# Reading a nanobody interface with a CsbD-like protein

The starting design is a 122-residue nanobody (VHH) that rests all three CDR loops on a largely helical surface of a bacterial CsbD-like domain-containing protein. All structures and binding outcomes here are computed predictions, and none comes from an assay.

Target sequence: MNWDRIEGNWKQFRGKVRERWGRLTDDDLDVINGNRQQLAGKLQENYGIAKDAADDEIEEFCRDIRDVQVNPKM

Starting binder: QVQLVESGGGMVQPGGSLRLSCAASGFTFSEYSMSWVRRAPGKGPEWVSTIYKSGNYTYYADSVKGRFTISRDNAKNTLYLQMNSLKPEDTALYYCARGSFELLESGLFVYWGQGTQVTVSS

This is the structural model for those sequences.
Amino acid sequence: MNWDRIEGNWKQFRGKVRERWGRLTDDDLDVINGNRQQLAGKLQENYGIAKDAADDEIEEFCRDIRDVQVNPKM
Amino acid sequence: QVQLVESGGGMVQPGGSLRLSCAASGFTFSEYSMSWVRRAPGKGPEWVSTIYKSGNYTYYADSVKGRFTISRDNAKNTLYLQMNSLKPEDTALYYCARGSFELLESGLFVYWGQGTQVTVSS
Repeated sequence: MNWDRIEGNWKQFRGKVRERWGRLTDDDLDVINGNRQQLAGKLQENYGIAKDAADDEIEEFCRDIRDVQVNPKM
Repeated sequence: QVQLVESGGGMVQPGGSLRLSCAASGFTFSEYSMSWVRRAPGKGPEWVSTIYKSGNYTYYADSVKGRFTISRDNAKNTLYLQMNSLKPEDTALYYCARGSFELLESGLFVYWGQGTQVTVSS
């Protein structure tokens, strides 16, 4: 899965993002609003990790949800 | 298909050292973050350390900082944990896991090995 599909279907993926990173609040998810760089920033803030580590987190997340049914909303 | 096999555990006295290894197969090792998790007798799993796929970023539980060093060799598909200054509290079954933070609470599938026993007796 690439991030462009997650961004375009944010309502569908918001719950999976929250489940993956339980420290993210509803306000955090609103700020993120499907933006990859905003998610990376929130991961750095909430988990105290470097930017490159946050990028790895997101990349692995996208790879892992590739094994799940993806049905983009119109 | 994902296989993780831990080794290198044993019995040591307090202050001793051990080096754990984890042989990985069935996936592209270099593309994944890897972690060590331990389970002490009568306790639930405890996150110990994570190394990100580049190997440049490592993170540790406070209880092991300064004593344990996580490393990886992507050419050998092997994860390591160097454990120094061992304490009785480090006695546990140590598992190699594919993934990073919140391995137990995440809705994503997490792969674990069978574990290797470390016993530190005074």

Numbering is sequential along each chain, with no antibody scheme, and residues belong to the binder unless marked as the target's.

CDR1 sits by target E60 and R63. CDR2 lays Y52, Y57 and Y59 along the target from I49 to E57, while K53 pairs with target E59. CDR3 covers target R20, Y47 and I49.

Each variant is built on the baseline, meaning the best design so far, and compared with it. Mutations carry forward only when they improve on it.

## The CDR2 tyrosines, CDR1 and position 100

Y59V in CDR2 and R98F in CDR3 are assessed together, and the variant is predicted to bind far less strongly than the baseline. Y59 rests its ring on target I49 and hydrogen bonds to the backbone of target A50, whereas R98 only grazes target D64. Valine lacks both the ring and the hydroxyl, but the variant cannot be placed reliably on the target, and the pair alone cannot apportion the blame.

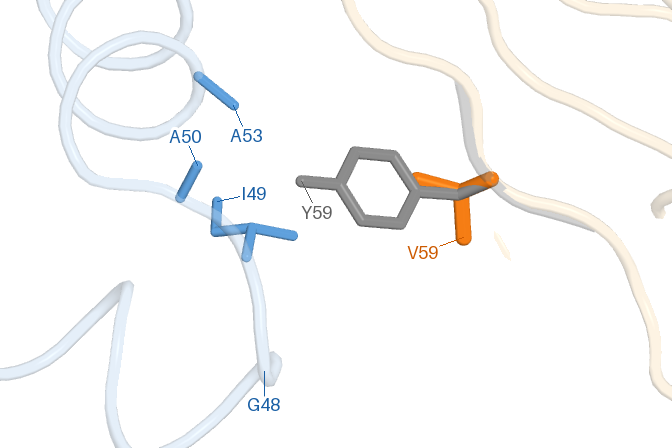
Y59V, laid onto the earlier design's pose near target G48, I49, A50 and A53, with the old side chain gray, the new one orange and target residues blue. These views use one predicted model apiece and draw its polar contacts as dashes; only those that persist from model to model count as bonds in the text.

The computed verdict on Y59N alone is much worse binding, and no dependable pose emerges. Asparagine can form hydrogen bonds, but it is probably too short to reach the target A50 backbone and too polar to replace a ring against target I49.

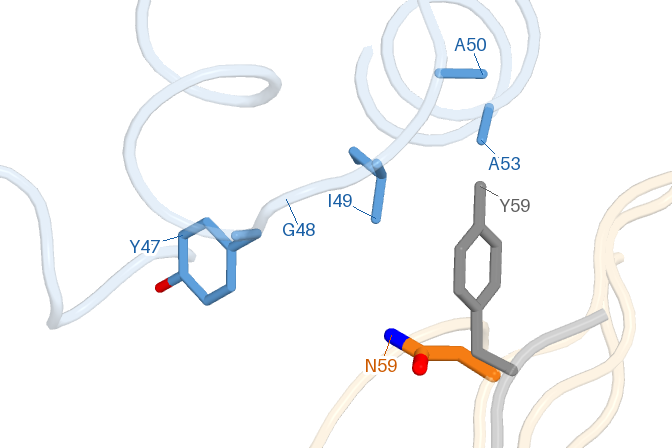
Y59N beside target Y47, G48, I49, A50 and A53.

E31M in CDR1 with S100W in CDR3 appears detrimental to predicted binding. E31 holds target R63 through a salt bridge and a backbone hydrogen bond, and S100 hydrogen bonds to target R20 and E57. Methionine removes the charge, and tryptophan may crowd a small polar site. Either could be responsible, and the new pose is uncertain.

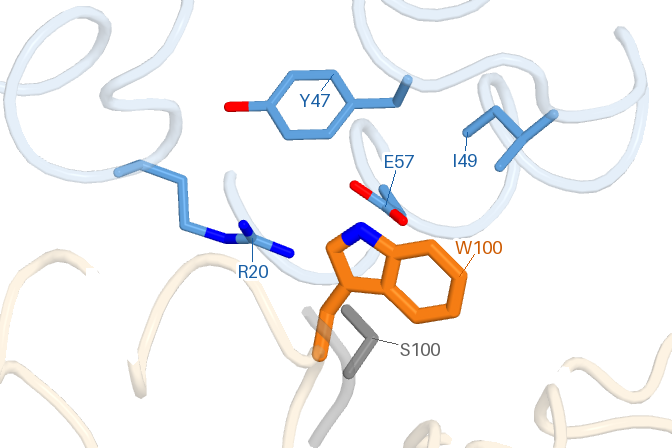
S100W among target R20, Y47, I49 and E57.

For modelled binding, Y52D in CDR2 is very harmful. The tyrosine lies across target A53, D56 and E57 and hydrogen bonds to that glutamate. The variant has no trustworthy pose, but the likely problem is that aspartate gives up this packing while bringing negative charge to an acidic patch.

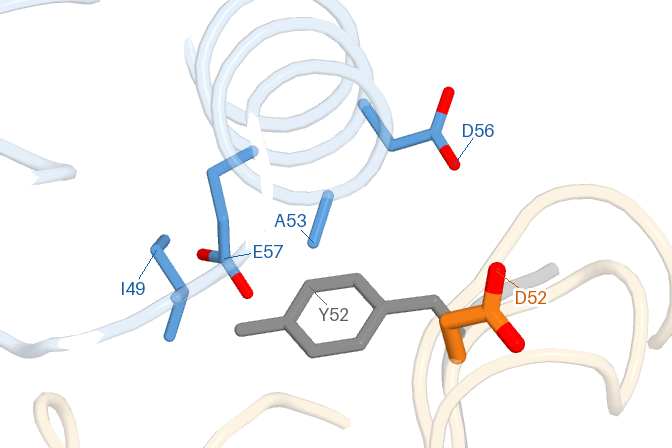
Y52D near target I49, A53, D56 and E57.

The Y32I variant, in CDR1, loses predicted affinity. Y32 leans against target R63, whereas isoleucine only brushes target E60 and R63. A flat ring suits an arginine side chain, though the thinner contact may not be the whole explanation.

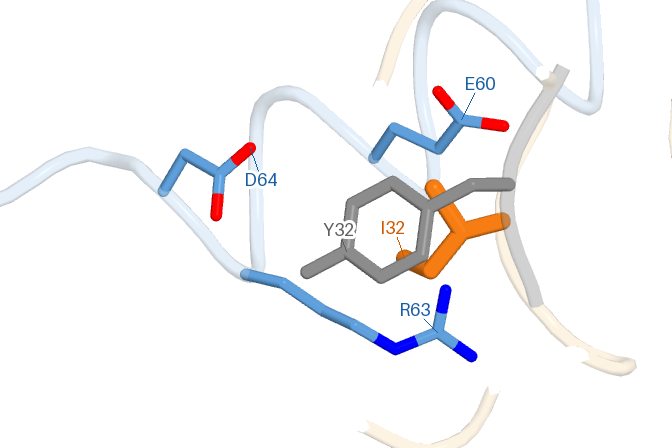
Y32I facing target E60, R63 and D64.

Y52K in CDR2 and S100H in CDR3 give a variant expected to bind far less strongly than the baseline. Both original side chains hydrogen bond to target E57, and the replacements yield no convincing pose. Lysine's charge should suit the acidic patch, yet it does not save this pair. That fits a need for the ring at 52, although the bulkier histidine could also contribute.

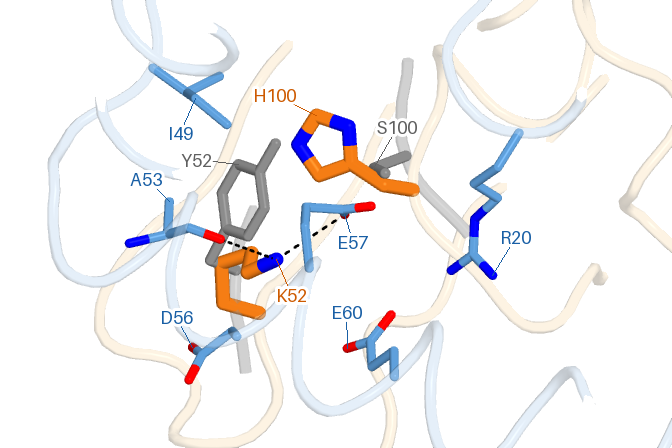
Y52K and S100H with target R20, I49, A53, D56, E57 and E60.

## CDR3 and the target's E19 to R23 stretch

The predicted verdict on S106R in CDR3 is steady binding. Serine sits against target R20, while arginine instead hydrogen bonds to the backbone of target E19 and lies against target G22. This looks like an even trade, and S106 stays.

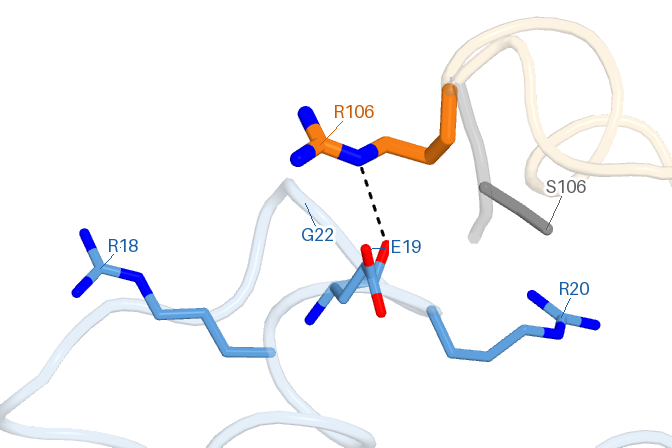
S106R alongside target R18, E19, R20 and G22.

L108I, also in CDR3, appears inconsequential for computed binding. Leucine touches target R20, and isoleucine, which branches closer to the backbone, keeps no lasting contact. That bit of packing seems to contribute little.

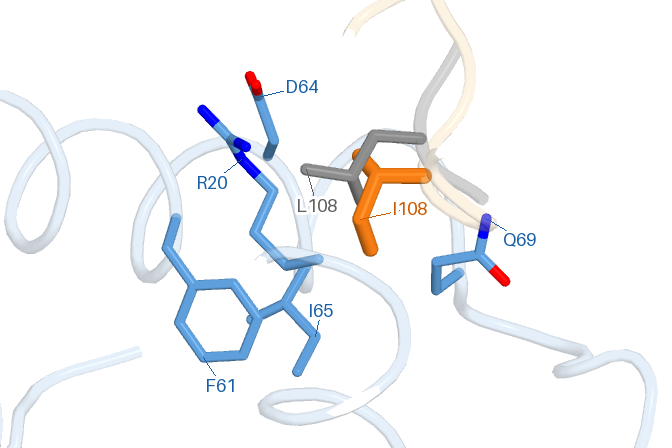
L108I with target R20, F61, D64, I65 and Q69.

For predicted binding, E105R in CDR3 is beneficial. The glutamate has no consistent partner on the target, and arginine merely skims target G22, so the contacts do not explain the gain. E105R carries forward into the new baseline.

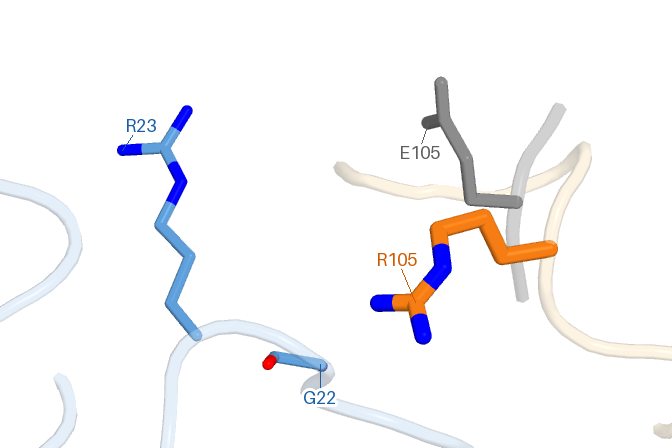
E105R next to target G22 and R23.

## Contacts across the three loops

The E31D variant, in CDR1, keeps its predicted affinity. The shorter aspartate retains the backbone hydrogen bond to target R63 and loses the salt bridge, but it also escapes the nearby negative charge of target E59. Those effects may cancel, and E31 stays.

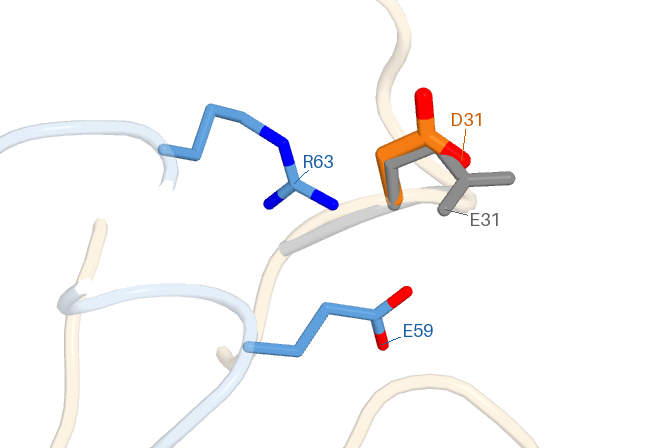
E31D near target E59 and R63.

S106D in CDR3 is modelled to bind about as strongly as the baseline. Here serine makes only glancing contact with target E19, and aspartate holds none. With both charges tolerated, position 106 looks peripheral.

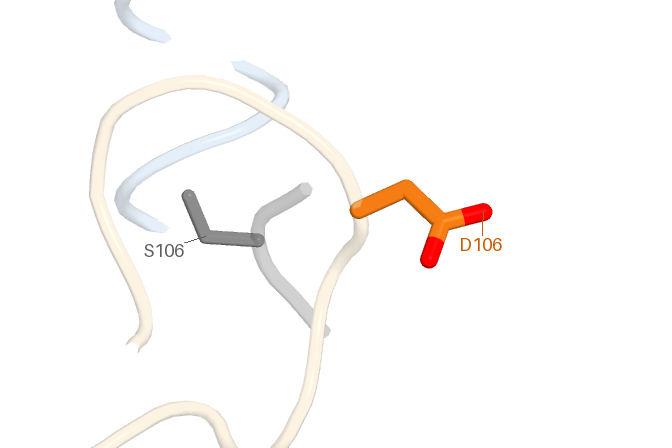
S106D, with the old binder laid onto the new pose and no target residue close enough to draw.

The computed verdict on Y59A in CDR2 is much worse binding. A methyl group cannot reproduce the ring's fit against target I49 or the hydrogen bond to the target A50 backbone, and the pose becomes unreliable. Together with Y59N, this suggests a need for tyrosine's reach, without separating the ring's contribution from the hydroxyl's.

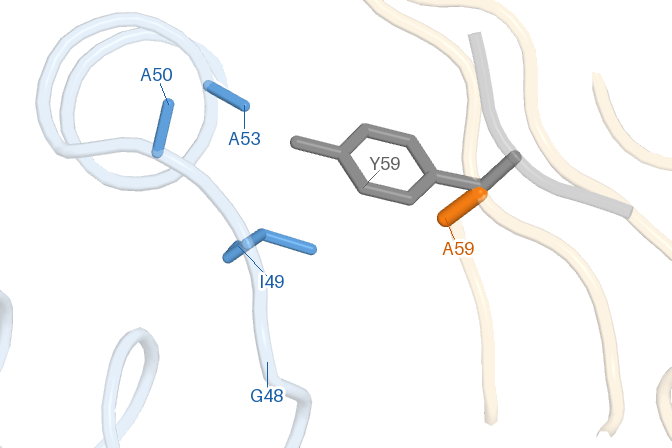
Y59A beside target G48, I49, A50 and A53.

Y32T in CDR1 appears to make little difference to predicted binding. In this baseline Y32 lies against target E60 and R63 and hydrogen bonds to target D64. Threonine only grazes the first two, and binder R98 now sits near the like-charged target R63 while binder K53 no longer does. The contacts do not explain why threonine is tolerated when isoleucine is not, though the two are tested on different baselines. Y32 stays.

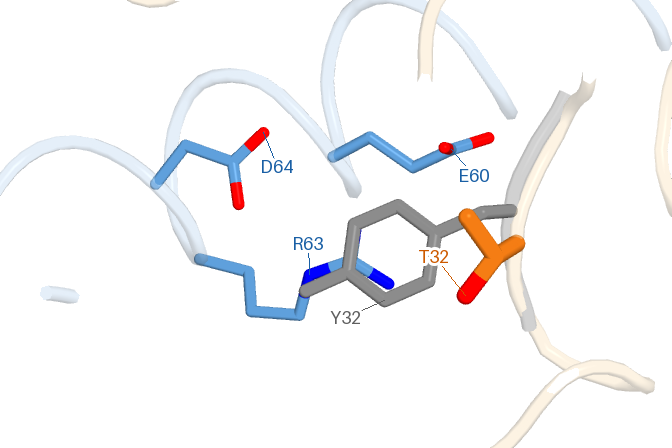
Y32T facing target E60, R63 and D64.

For modelled binding, V110S in CDR3 is inconsequential. Neither side chain keeps in contact with the target, which probably explains the indifference to polarity. Binder Y57 picks up packing against target A53 with no clear benefit, and the mutation is dropped.

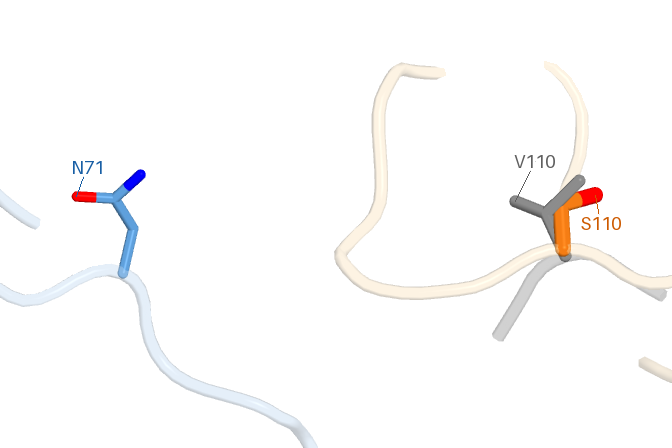
V110S with target N71.

## Where CDR1 and CDR3 meet the target's charges

The variant with S33A in CDR1 and E102A in CDR3 gains predicted affinity. A33 keeps the backbone hydrogen bond to target E60 but loses the one from serine's hydroxyl. In the baseline, E102 lies against target W21 and Y47, hydrogen bonds to that tyrosine and the target G22 backbone, and forms a salt bridge with target R23. A102 keeps only the packing against target Y47.

The neighbours adjust as well. L103 settles against target R20, S100 and the F101 backbone lose their hydrogen bonds to it, Y32 comes off target R63, and R105 ends up near the positive target R23. Polar groups pay a price for shedding water, so the lost bonds may have been worth less than they cost. Neither mutation can be credited alone, and both carry forward.

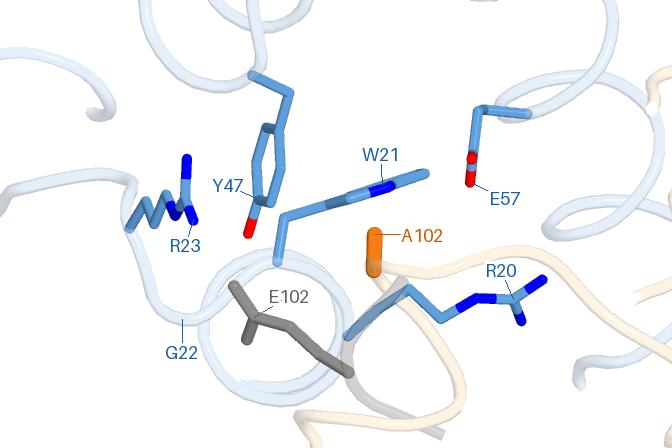
E102A among target R20, W21, G22, R23, Y47 and E57.

Y32E in CDR1 and F101D in CDR3 are assessed together, and the variant is predicted to bind far less strongly than the baseline. Y32 rests on target E60 and F101 on target Y47, and without them no reliable pose is found. Glutamate may be repelled by target E60, while aspartate puts a charge in place of a hydrophobic contact. Either or both could account for the loss.

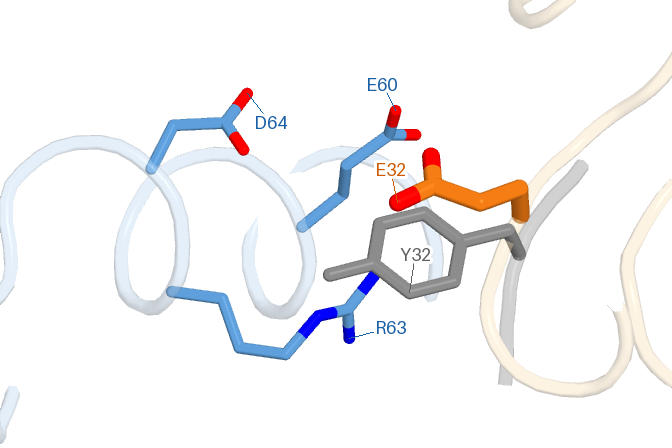
Y32E near target E60, R63 and D64.

The predicted verdict on R105E in CDR3 is improved binding, and it carries forward. Arginine sits close to the like charge of target R23, whereas glutamate lies against that residue and forms a salt bridge. Y32 also regains target R63, and K53 adds a backbone hydrogen bond to target D56.

This undoes E105R, so the preferred charge depends on context. A plausible reading is that E105 has little to offer while E102 occupies the site by target R23, and becomes a useful partner once E102 is trimmed to alanine.

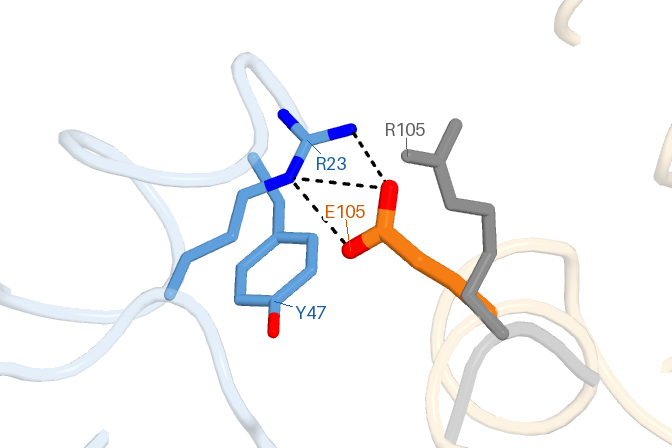
R105E beside target R23 and Y47.

## The whole interface

The best design differs from the start only by S33A and E102A, yet it is predicted to bind far better, with a confidently modelled interface.

Final binder: QVQLVESGGGMVQPGGSLRLSCAASGFTFSEYAMSWVRRAPGKGPEWVSTIYKSGNYTYYADSVKGRFTISRDNAKNTLYLQMNSLKPEDTALYYCARGSFALLESGLFVYWGQGTQVTVSS

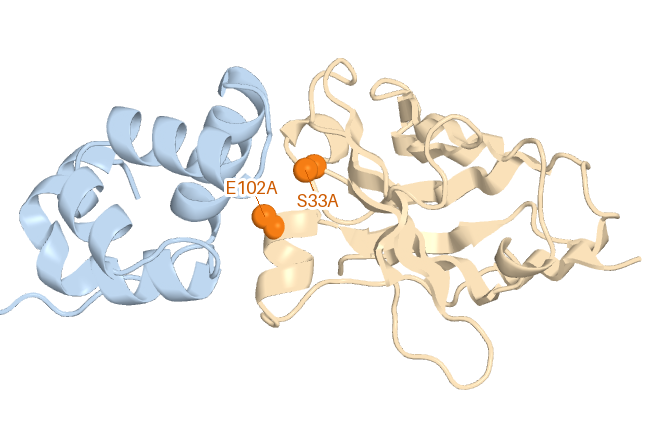
The whole final complex, with the target pale blue, the binder pale orange and the side chains that differ from the start as orange spheres.

The predictions most clearly favor tyrosines in CDR2, with Y59 on target I49 and A50 and Y52 on target A53, D56 and E57. Both combine packing with a hydrogen bond, and every variant replacing either fares far worse. Y57 and the positive K53 add contacts along this acidic face, although neither is tested.

In CDR3, the predictions favor alanine at 102, introduced together with alanine at 33 in CDR1, and in that setting a glutamate at 105 facing target R23. A small polar residue at 100 and an aromatic at 101 look worth keeping, though the evidence comes from paired mutations. Position 31 accepts either acid, tyrosine is a safe choice at 32, and 106, 108 and 110 tolerate the changes tried.

The predictions argue against shrinking Y52 or Y59, swapping interface rings for acids, and possibly adding bulk at 100. They also argue against choosing the charge at 105 without checking which binder residue already pairs with target R23.